# Side-chain swaps in a nanobody against a Flavihumibacter DUF3630 domain-containing protein

Target, possibly one domain of the DUF3630 protein: MCPVLHTHDGFTEAVIDEDGGLKRFYEVANLLAEELKIRFINKLDDFDSLIWDFSYKGHPLSLHYNIYTGICLYPKQAQKAIAKENKAVAEVASFLESKLWVNTARKYIS

Starting nanobody (VHH) binder: QVQLVESGGGLVQVGGSLRLSCVVSGSIDSSYFIGWYRQAPGKRREMVADITPGGRADYAGSVKGRFTISRDNAKKTSYLQMNNVKPEDTGVYYCRLLYDSVYWGQGTQVTVSS

Predicted starting complex, target first:
Amino acid sequence: MCPVLHTHDGFTEAVIDEDGGLKRFYEVANLLAEELKIRFINKLDDFDSLIWDFSYKGHPLSLHYNIYTGICLYPKQAQKAIAKENKAVAEVASFLESKLWVNTARKYIS
Amino acid sequence: QVQLVESGGGLVQVGGSLRLSCVVSGSIDSSYFIGWYRQAPGKRREMVADITPGGRADYAGSVKGRFTISRDNAKKTSYLQMNNVKPEDTGVYYCRLLYDSVYWGQGTQVTVSS
Repeated sequence: MCPVLHTHDGFTEAVIDEDGGLKRFYEVANLLAEELKIRFINKLDDFDSLIWDFSYKGHPLSLHYNIYTGICLYPKQAQKAIAKENKAVAEVASFLESKLWVNTARKYIS
Repeated sequence: QVQLVESGGGLVQVGGSLRLSCVVSGSIDSSYFIGWYRQAPGKRREMVADITPGGRADYAGSVKGRFTISRDNAKKTSYLQMNNVKPEDTGVYYCRLLYDSVYWGQGTQVTVSS
């Protein structure tokens, strides 16, 4: 089980790859765009970070890369009823787990 | 519209402790990434600590084990607890916030004296 969920003040973040670099970020973004048909609607770029926003089943989420904290996913503009947004994070993380860890297992076997 | 105000800087003795605060104001929810950077005279601004919206923190190697970043989302405030400070920790400490844009505070001076 690779994605790890962290919750702070009711706000859930999924850690997709704590040690992931920029190439890994683009691989994750590609999986979301190609397989979940996600469009990234706001792309914030700074020298050490990328934060790309998208909607999943009507829930605003952010895909986040930072050179120190790696690749993570969390709700954008969280509301008082954060539970639905946190569930959406968990669903996207579960999808990514099914794609990323399968590829990792093949790498170790081959 | 989004503003960051650092506080808590000052003079601290080698080996002492200091706690910095960064108060976030404006129309913003808790889905921001925030961190602390520092700049000594004649040097480049360097990362000190970052914390994700979910509370996951990371640190520069030079401060790991001595500094702790935290956040209180209800108060829109980030804290940097500085313990066992060293002369090389002297500098201006800035908070940086990533949300819909990149925001910086104006900084707070920390001076470590023997």

Numbering is sequential along each chain and follows no antibody scheme. The site spans strands and adjoining loops. The binder's CDR1 meets target Phe11, His64, Lys76 and Gln77; CDR2 covers target Glu13, Tyr68, Thr69 and Tyr74; and CDR3 reaches target Leu44, Asp46, Asp48 and Ile51. All structures and binding effects here are computed predictions, not experimental findings. Swapped residues always belong to the binder, and the baseline is the best design so far.

1. Alanine stands in place of Arg56, lysine in place of Arg96 and alanine in place of Ser101. Arg56 forms a salt bridge with target Glu13, Arg96 pairs with target Asp46 and Asp48, and Ser101 grazes target Leu44. The predicted hold on the target is looser than that of the starting design. No reliable pose emerges, possibly because charge pairing is disturbed in both CDR2 and CDR3.

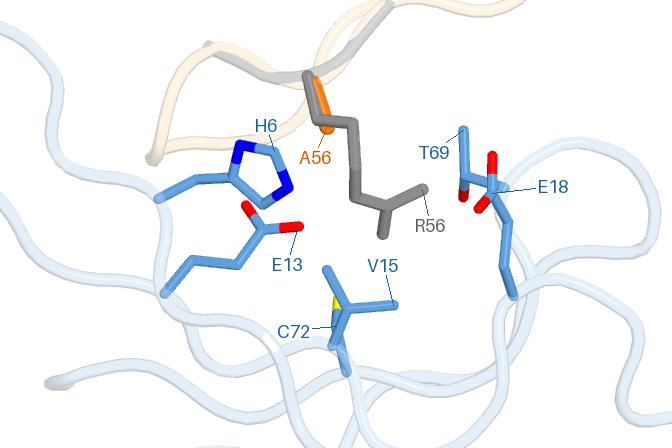
Alanine (orange) in place of Arg56 (gray), overlaid on the earlier pose, with target His6, Glu13 and Thr69 (blue). The close-ups each come from a single predicted structure, whose polar contacts are dashed; the text counts only contacts that most of the models share.

2. This trial puts isoleucine in place of Pro53, phenylalanine in place of Asp58 and threonine in place of Val102. Pro53 rests on target Phe11 and Tyr74, Asp58 on target Tyr68, and Val102 on target Asp46. The modeled interaction is far stronger than the baseline's, and all three swaps carry forward. Ile53 keeps both aromatic partners, Phe58 lies against target Tyr68 and Thr69, and Thr102 hydrogen-bonds to target Asp46. Nonpolar groups beside rings and a hydroxyl beside a carboxylate plausibly suit the site, though no swap is isolated.

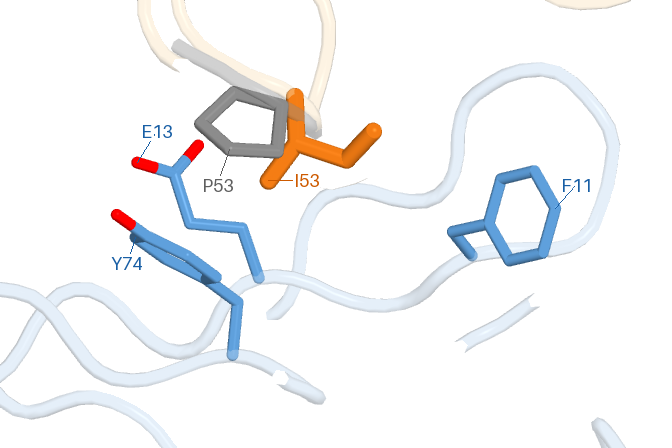
Isoleucine in place of Pro53, with target Phe11, Glu13 and Tyr74.

3. The swaps are arginine in place of Gly55, tyrosine in place of Phe58 and phenylalanine in place of Leu98. Gly55 skims target His8, Phe58 covers target Tyr68 and Thr69, and Leu98 nestles against target Leu44 and Ile51. The variant is predicted to bind much less strongly. Its placement is uncertain; a ring at 98 may fit the aliphatic patch poorly.

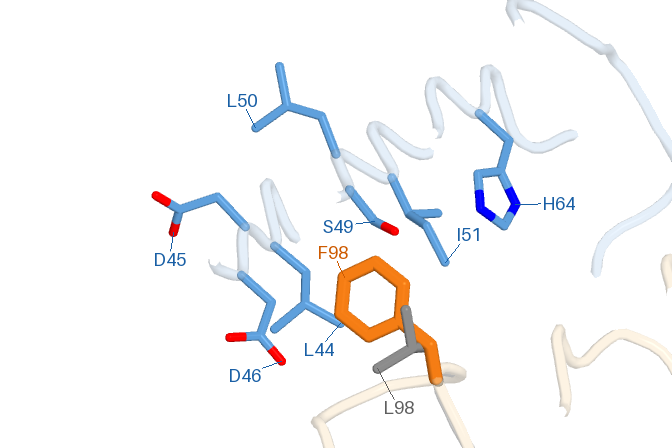
Phenylalanine in place of Leu98, with target Leu44, Asp46 and Ile51.

4. Leucine appears in place of Ile53, histidine in place of Leu98 and aspartate in place of Tyr99. Ile53 contacts target Phe11 and Tyr74, Leu98 covers the aliphatic patch, and Tyr99 hydrogen-bonds with target Lys76. As modeled, the combination greatly impairs binding. None of the new residues keeps a stable contact, perhaps because polar groups cannot replace CDR3's nonpolar packing.

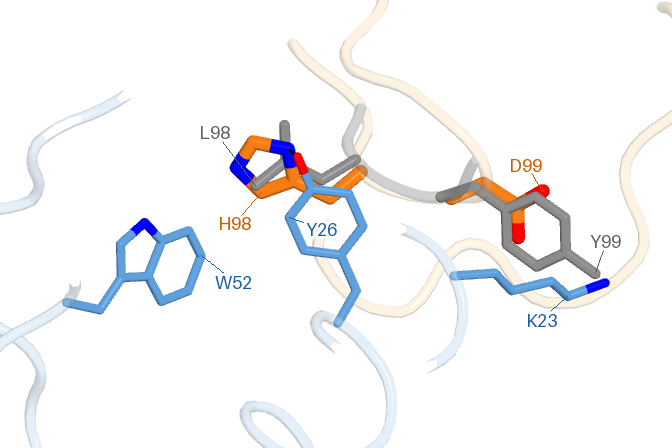
Histidine and aspartate in place of Leu98 and Tyr99, earlier binder superposed, with target Lys23, Tyr26 and Trp52.

5. The binder takes histidine in place of Thr52, glutamine in place of Arg96 and tryptophan in place of Leu98. In the baseline, Thr52 hydrogen-bonds to target Glu13, Arg96 pairs with target Asp48, and Leu98 meets target Leu44 and Ile51. The computed verdict is strongly destabilizing for binding. No dependable pose results, with lost charge and added bulk both plausible causes.

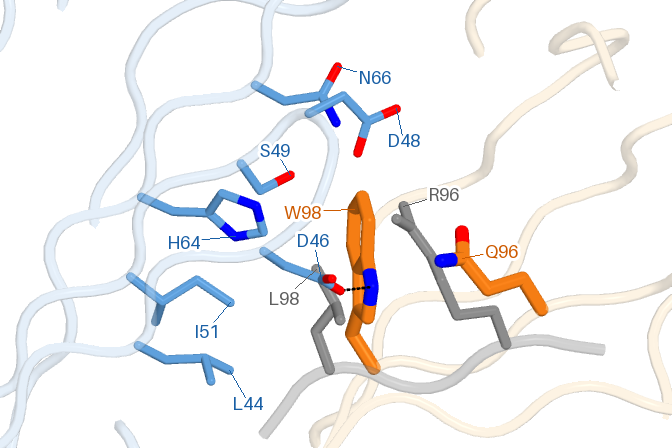
Tryptophan and glutamine in place of Leu98 and Arg96, with target Leu44, Asp48 and Ile51.

6. Glutamine stands in place of Ile53, alanine in place of Gly54 and phenylalanine in place of Leu98. Ile53 and Leu98 cover the target's aromatic and aliphatic patches, while Gly54 brushes target His6, Thr7, His8 and Glu13. The predicted hold is much looser. The binder docks differently, with Gln53 at target Asn30, Ala54 at target Glu34, and Phe98 on target Tyr26 and Trp52. The move suggests that the original site no longer fits.

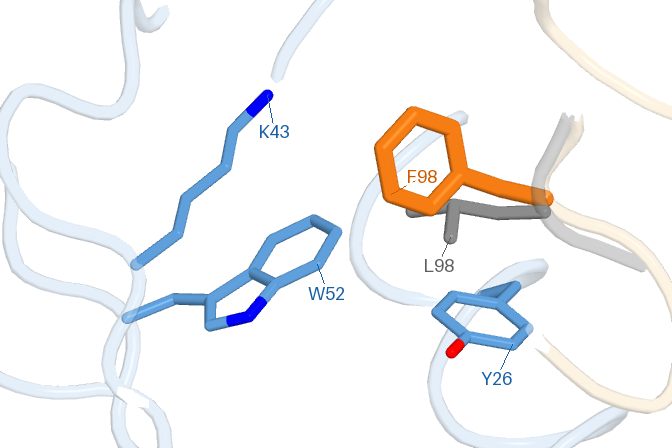
Phenylalanine in place of Leu98, earlier binder superposed, with target Tyr26, Lys43 and Trp52.

7. This trial has leucine in place of Phe33, glutamate in place of Thr52 and lysine in place of Arg96. Phe33, in CDR1, lies on target His64, Asn66 and Thr69; the other two engage target Glu13 and Asp48, respectively. The modeled interaction is far weaker than the baseline's. The pose shifts, bringing Leu33 and Glu52 to target Tyr26, and Lys96 to target Asn30 and Glu34. Repulsion between Glu52 and target Glu13 may contribute.

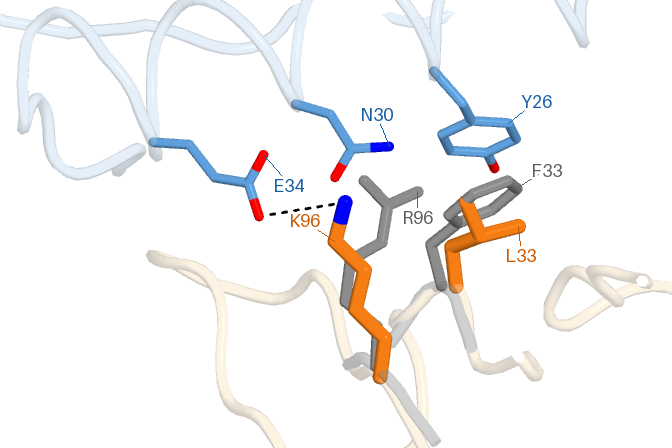
Lysine and leucine in place of Arg96 and Phe33, earlier binder superposed, with target Tyr26, Asn30 and Glu34.

8. The swaps are threonine in place of Ser31, serine in place of Gly54 and arginine in place of Ser101. Ser31 hydrogen-bonds to the backbone of target Pro75 and touches target Lys76; the others make only glancing contact. The variant is expected to bind less strongly. Thr31 hydrogen-bonds to the backbone of target Gln77 and Ser54 to target Glu13, while binder Tyr37 loses its packing against target Phe47. These mixed changes do not clearly explain the result.

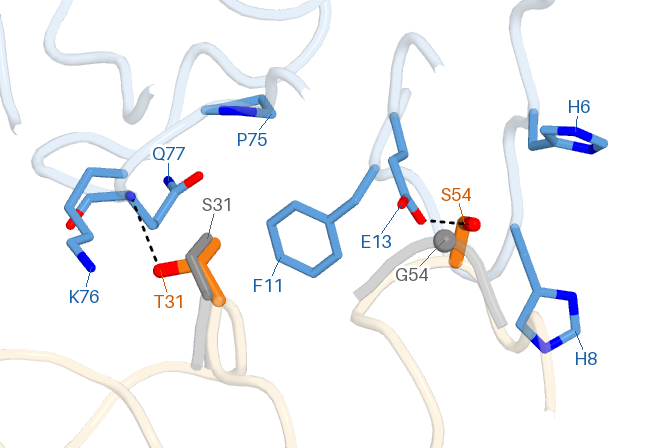
Threonine and serine in place of Ser31 and Gly54, with target His6, Glu13 and Gln77.

9. Alanine appears in place of Ile28, valine in place of Asp100 and leucine in place of Thr102. Ile28 and Asp100 only graze target Gln79 and Lys76, respectively, whereas Thr102 hydrogen-bonds to target Asp46. As modeled, the swaps severely impair binding. The binder cannot be placed reliably, perhaps partly because leucine offers the carboxylate no hydroxyl.

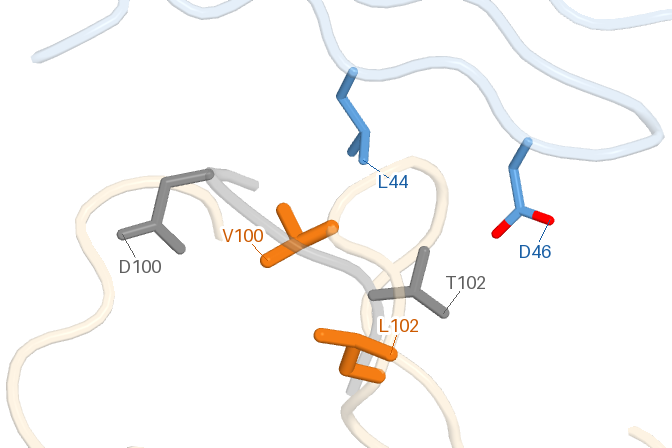
Leucine and valine in place of Thr102 and Asp100, on the earlier pose, with target Leu44 and Asp46.

10. The binder takes leucine in place of Phe58, phenylalanine in place of Arg96 and valine in place of Thr102. Phe58 lies on target Tyr68 and Thr69, while Arg96 and Thr102 engage target Asp48 and Asp46. The computed effect on binding is strongly destabilizing. The pose is unresolved, plausibly because both target aspartates lose a polar partner.

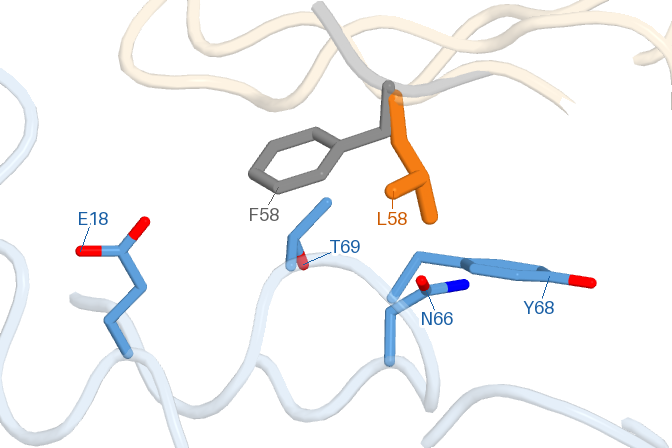
Leucine in place of Phe58, on the earlier pose, with target Tyr68 and Thr69.

11. Asparagine stands in place of Gly54, methionine in place of Phe58 and phenylalanine in place of Tyr99. Gly54 sits near target Glu13, Phe58 covers target Tyr68, and Tyr99 hydrogen-bonds with target Lys76. The predicted hold is far looser. In a shifted pose, Asn54 hydrogen-bonds to target Glu34, Met58 skims target Ile38, and Phe99 meets target Lys23. Crowding at 54 and loss of the ring at 58 are possible causes.

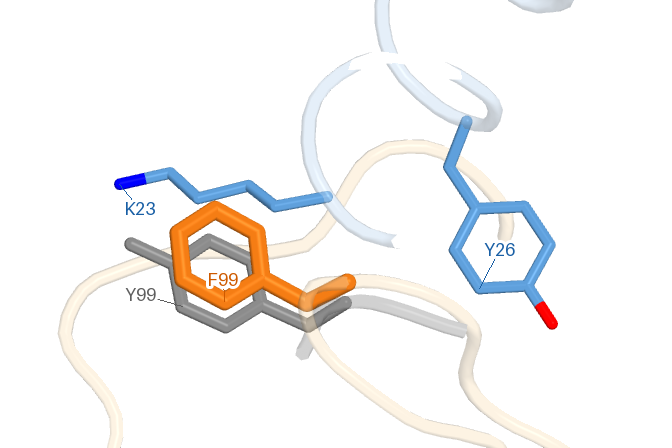
Phenylalanine in place of Tyr99, earlier binder superposed, with target Lys23 and Tyr26.

12. This trial puts threonine in place of Ser31, leucine in place of Tyr99 and arginine in place of Ser101. Ser31 and Tyr99 hydrogen-bond with target Pro75 and Lys76, respectively, and Ser101 grazes target Leu44. The modeled interaction is stronger than the baseline's, and all three swaps carry forward. Thr31 rests on target Tyr74 and shares a backbone-to-backbone hydrogen bond with target Gln77, while Leu99 and Arg101 make little contact. Binder Phe33 also gains target Tyr74, and binder Arg96 gains target Phe47, suggesting better seating. Trial 8 shares Thr31 and Arg101, so the difference presumably lies in Leu99, the retained Gly54, or both.

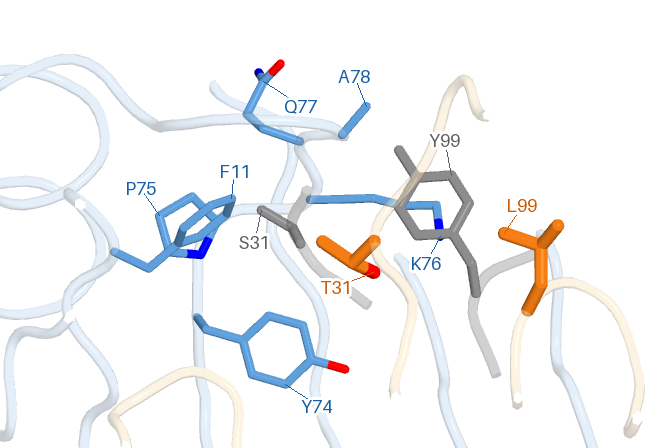
Threonine and leucine in place of Ser31 and Tyr99, with target Tyr74, Lys76 and Gln77.

13. The swaps are asparagine in place of Thr52, isoleucine in place of Leu98 and threonine in place of Leu99. Thr52 hydrogen-bonds to target Glu13, Leu98 now contacts target Leu44, Asp46 and Ile51, and Leu99 brushes target Leu44. The variant is predicted to bind much less strongly. No convincing pose is found. Isoleucine branches nearer the backbone than leucine, so shape may matter at 98 as well as hydrophobicity.

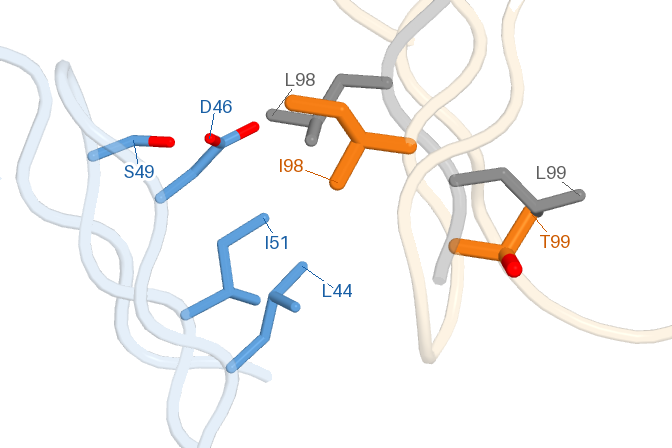
Isoleucine and threonine in place of Leu98 and Leu99, with target Leu44, Asp46 and Ile51.

14. Glutamate appears in place of Gly54, tyrosine in place of Phe58 and leucine in place of Asp100. Gly54 lies lightly against target His6 through His8 and Glu13, Phe58 covers target Tyr68 and Thr69, and Asp100 skims target Leu44. As modeled, the combination greatly impairs binding. Docking is uncertain; Glu54 may crowd the strands and repel target Glu13.

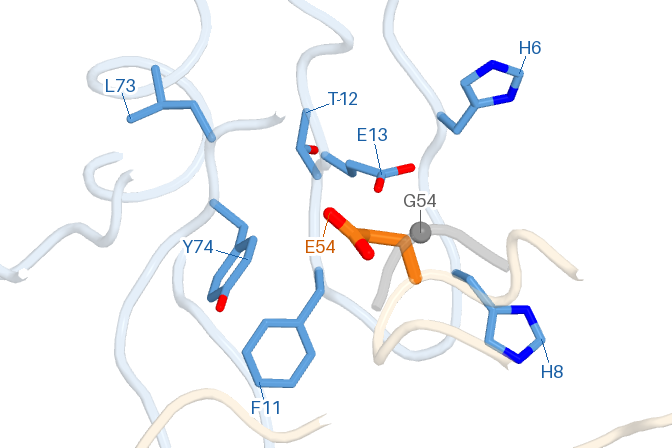
Glutamate in place of Gly54, on the earlier pose, with target His6, His8 and Glu13.

15. The binder takes leucine in place of both Phe33 and Arg56, and tyrosine in place of Leu98. Phe33 contacts target His64 and Tyr74, Arg56 lies across target His6 and Val15 while pairing with target Glu13, and Leu98 covers the aliphatic patch. The computed verdict is strongly destabilizing for binding. No pose is well supported, probably because all three CDRs are disturbed together.

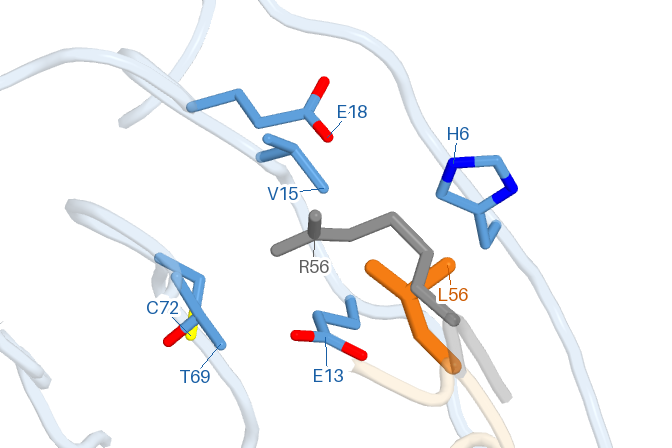
Leucine in place of Arg56, with target His6, Glu13, Val15 and Thr69.

16. Serine stands in place of Gly54, isoleucine in place of Leu98 and leucine in place of Thr102. Gly54 borders target Glu13, Leu98 meets target Leu44, Asp46 and Ile51, and Thr102 hydrogen-bonds to target Asp46 and touches target Phe47. The predicted hold is much looser. Placement is unreliable, possibly because two neighbors of target Asp46 change at once.

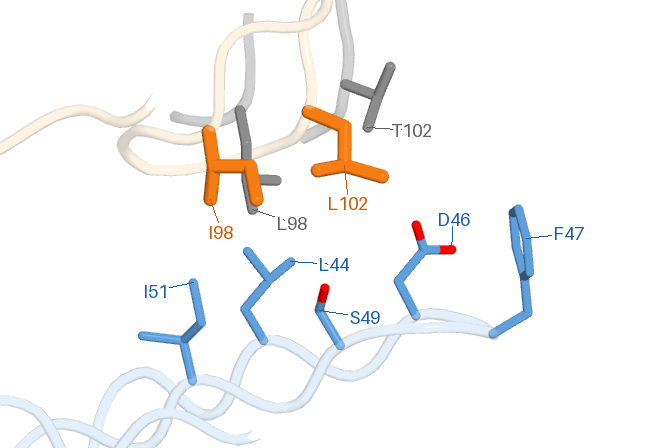
Isoleucine and leucine in place of Leu98 and Thr102, with target Leu44, Asp46, Phe47 and Ile51.

The best design is that of trial 12: QVQLVESGGGLVQVGGSLRLSCVVSGSIDSTYFIGWYRQAPGKRREMVADITIGGRAFYAGSVKGRFTISRDNAKKTSYLQMNNVKPEDTGVYYCRLLLDRTYWGQGTQVTVSS

It carries Ile53, Phe58 and Thr102 from trial 2, together with Thr31, Leu99 and Arg101. It is predicted to bind far better than the starting design, with moderate confidence in the modeled interface.

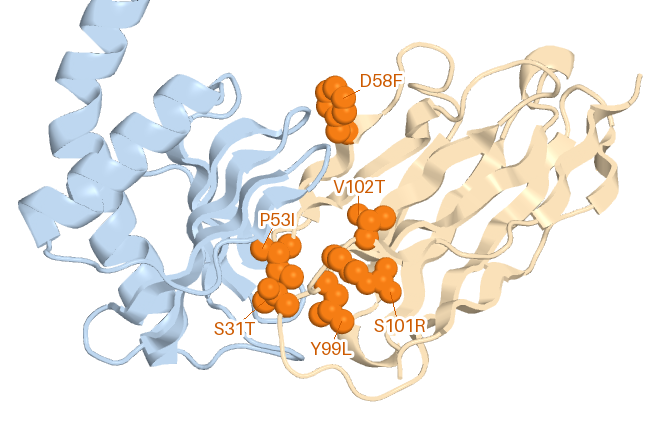
The final complex, with the target pale blue, the binder pale orange and side chains that differ from the start as orange spheres.

Because every trial combines swaps, the preferences at single positions are inferences. The predictions favor polar partners for the target's acids: binder Thr52 and Arg56 at target Glu13, binder Arg96 and framework Tyr37 at target Asp48, and binder Thr102 at target Asp46. They also favor closely fitted nonpolar packing: binder Phe33 and Ile53 around target Tyr74, binder Phe58 on target Tyr68, and binder Leu98 on target Leu44 and Ile51. Binder Thr31 and Arg101 are favored alongside Leu99 and Gly54.

The predictions argue against any side chain at binder position 54, acidic groups beside target Glu13, and replacing binder Arg56 or Arg96. Even conservative swaps warrant caution, since lysine at 96, tyrosine at 58 and every replacement tried for Leu98, isoleucine included, occur only in variants with weaker predicted binding.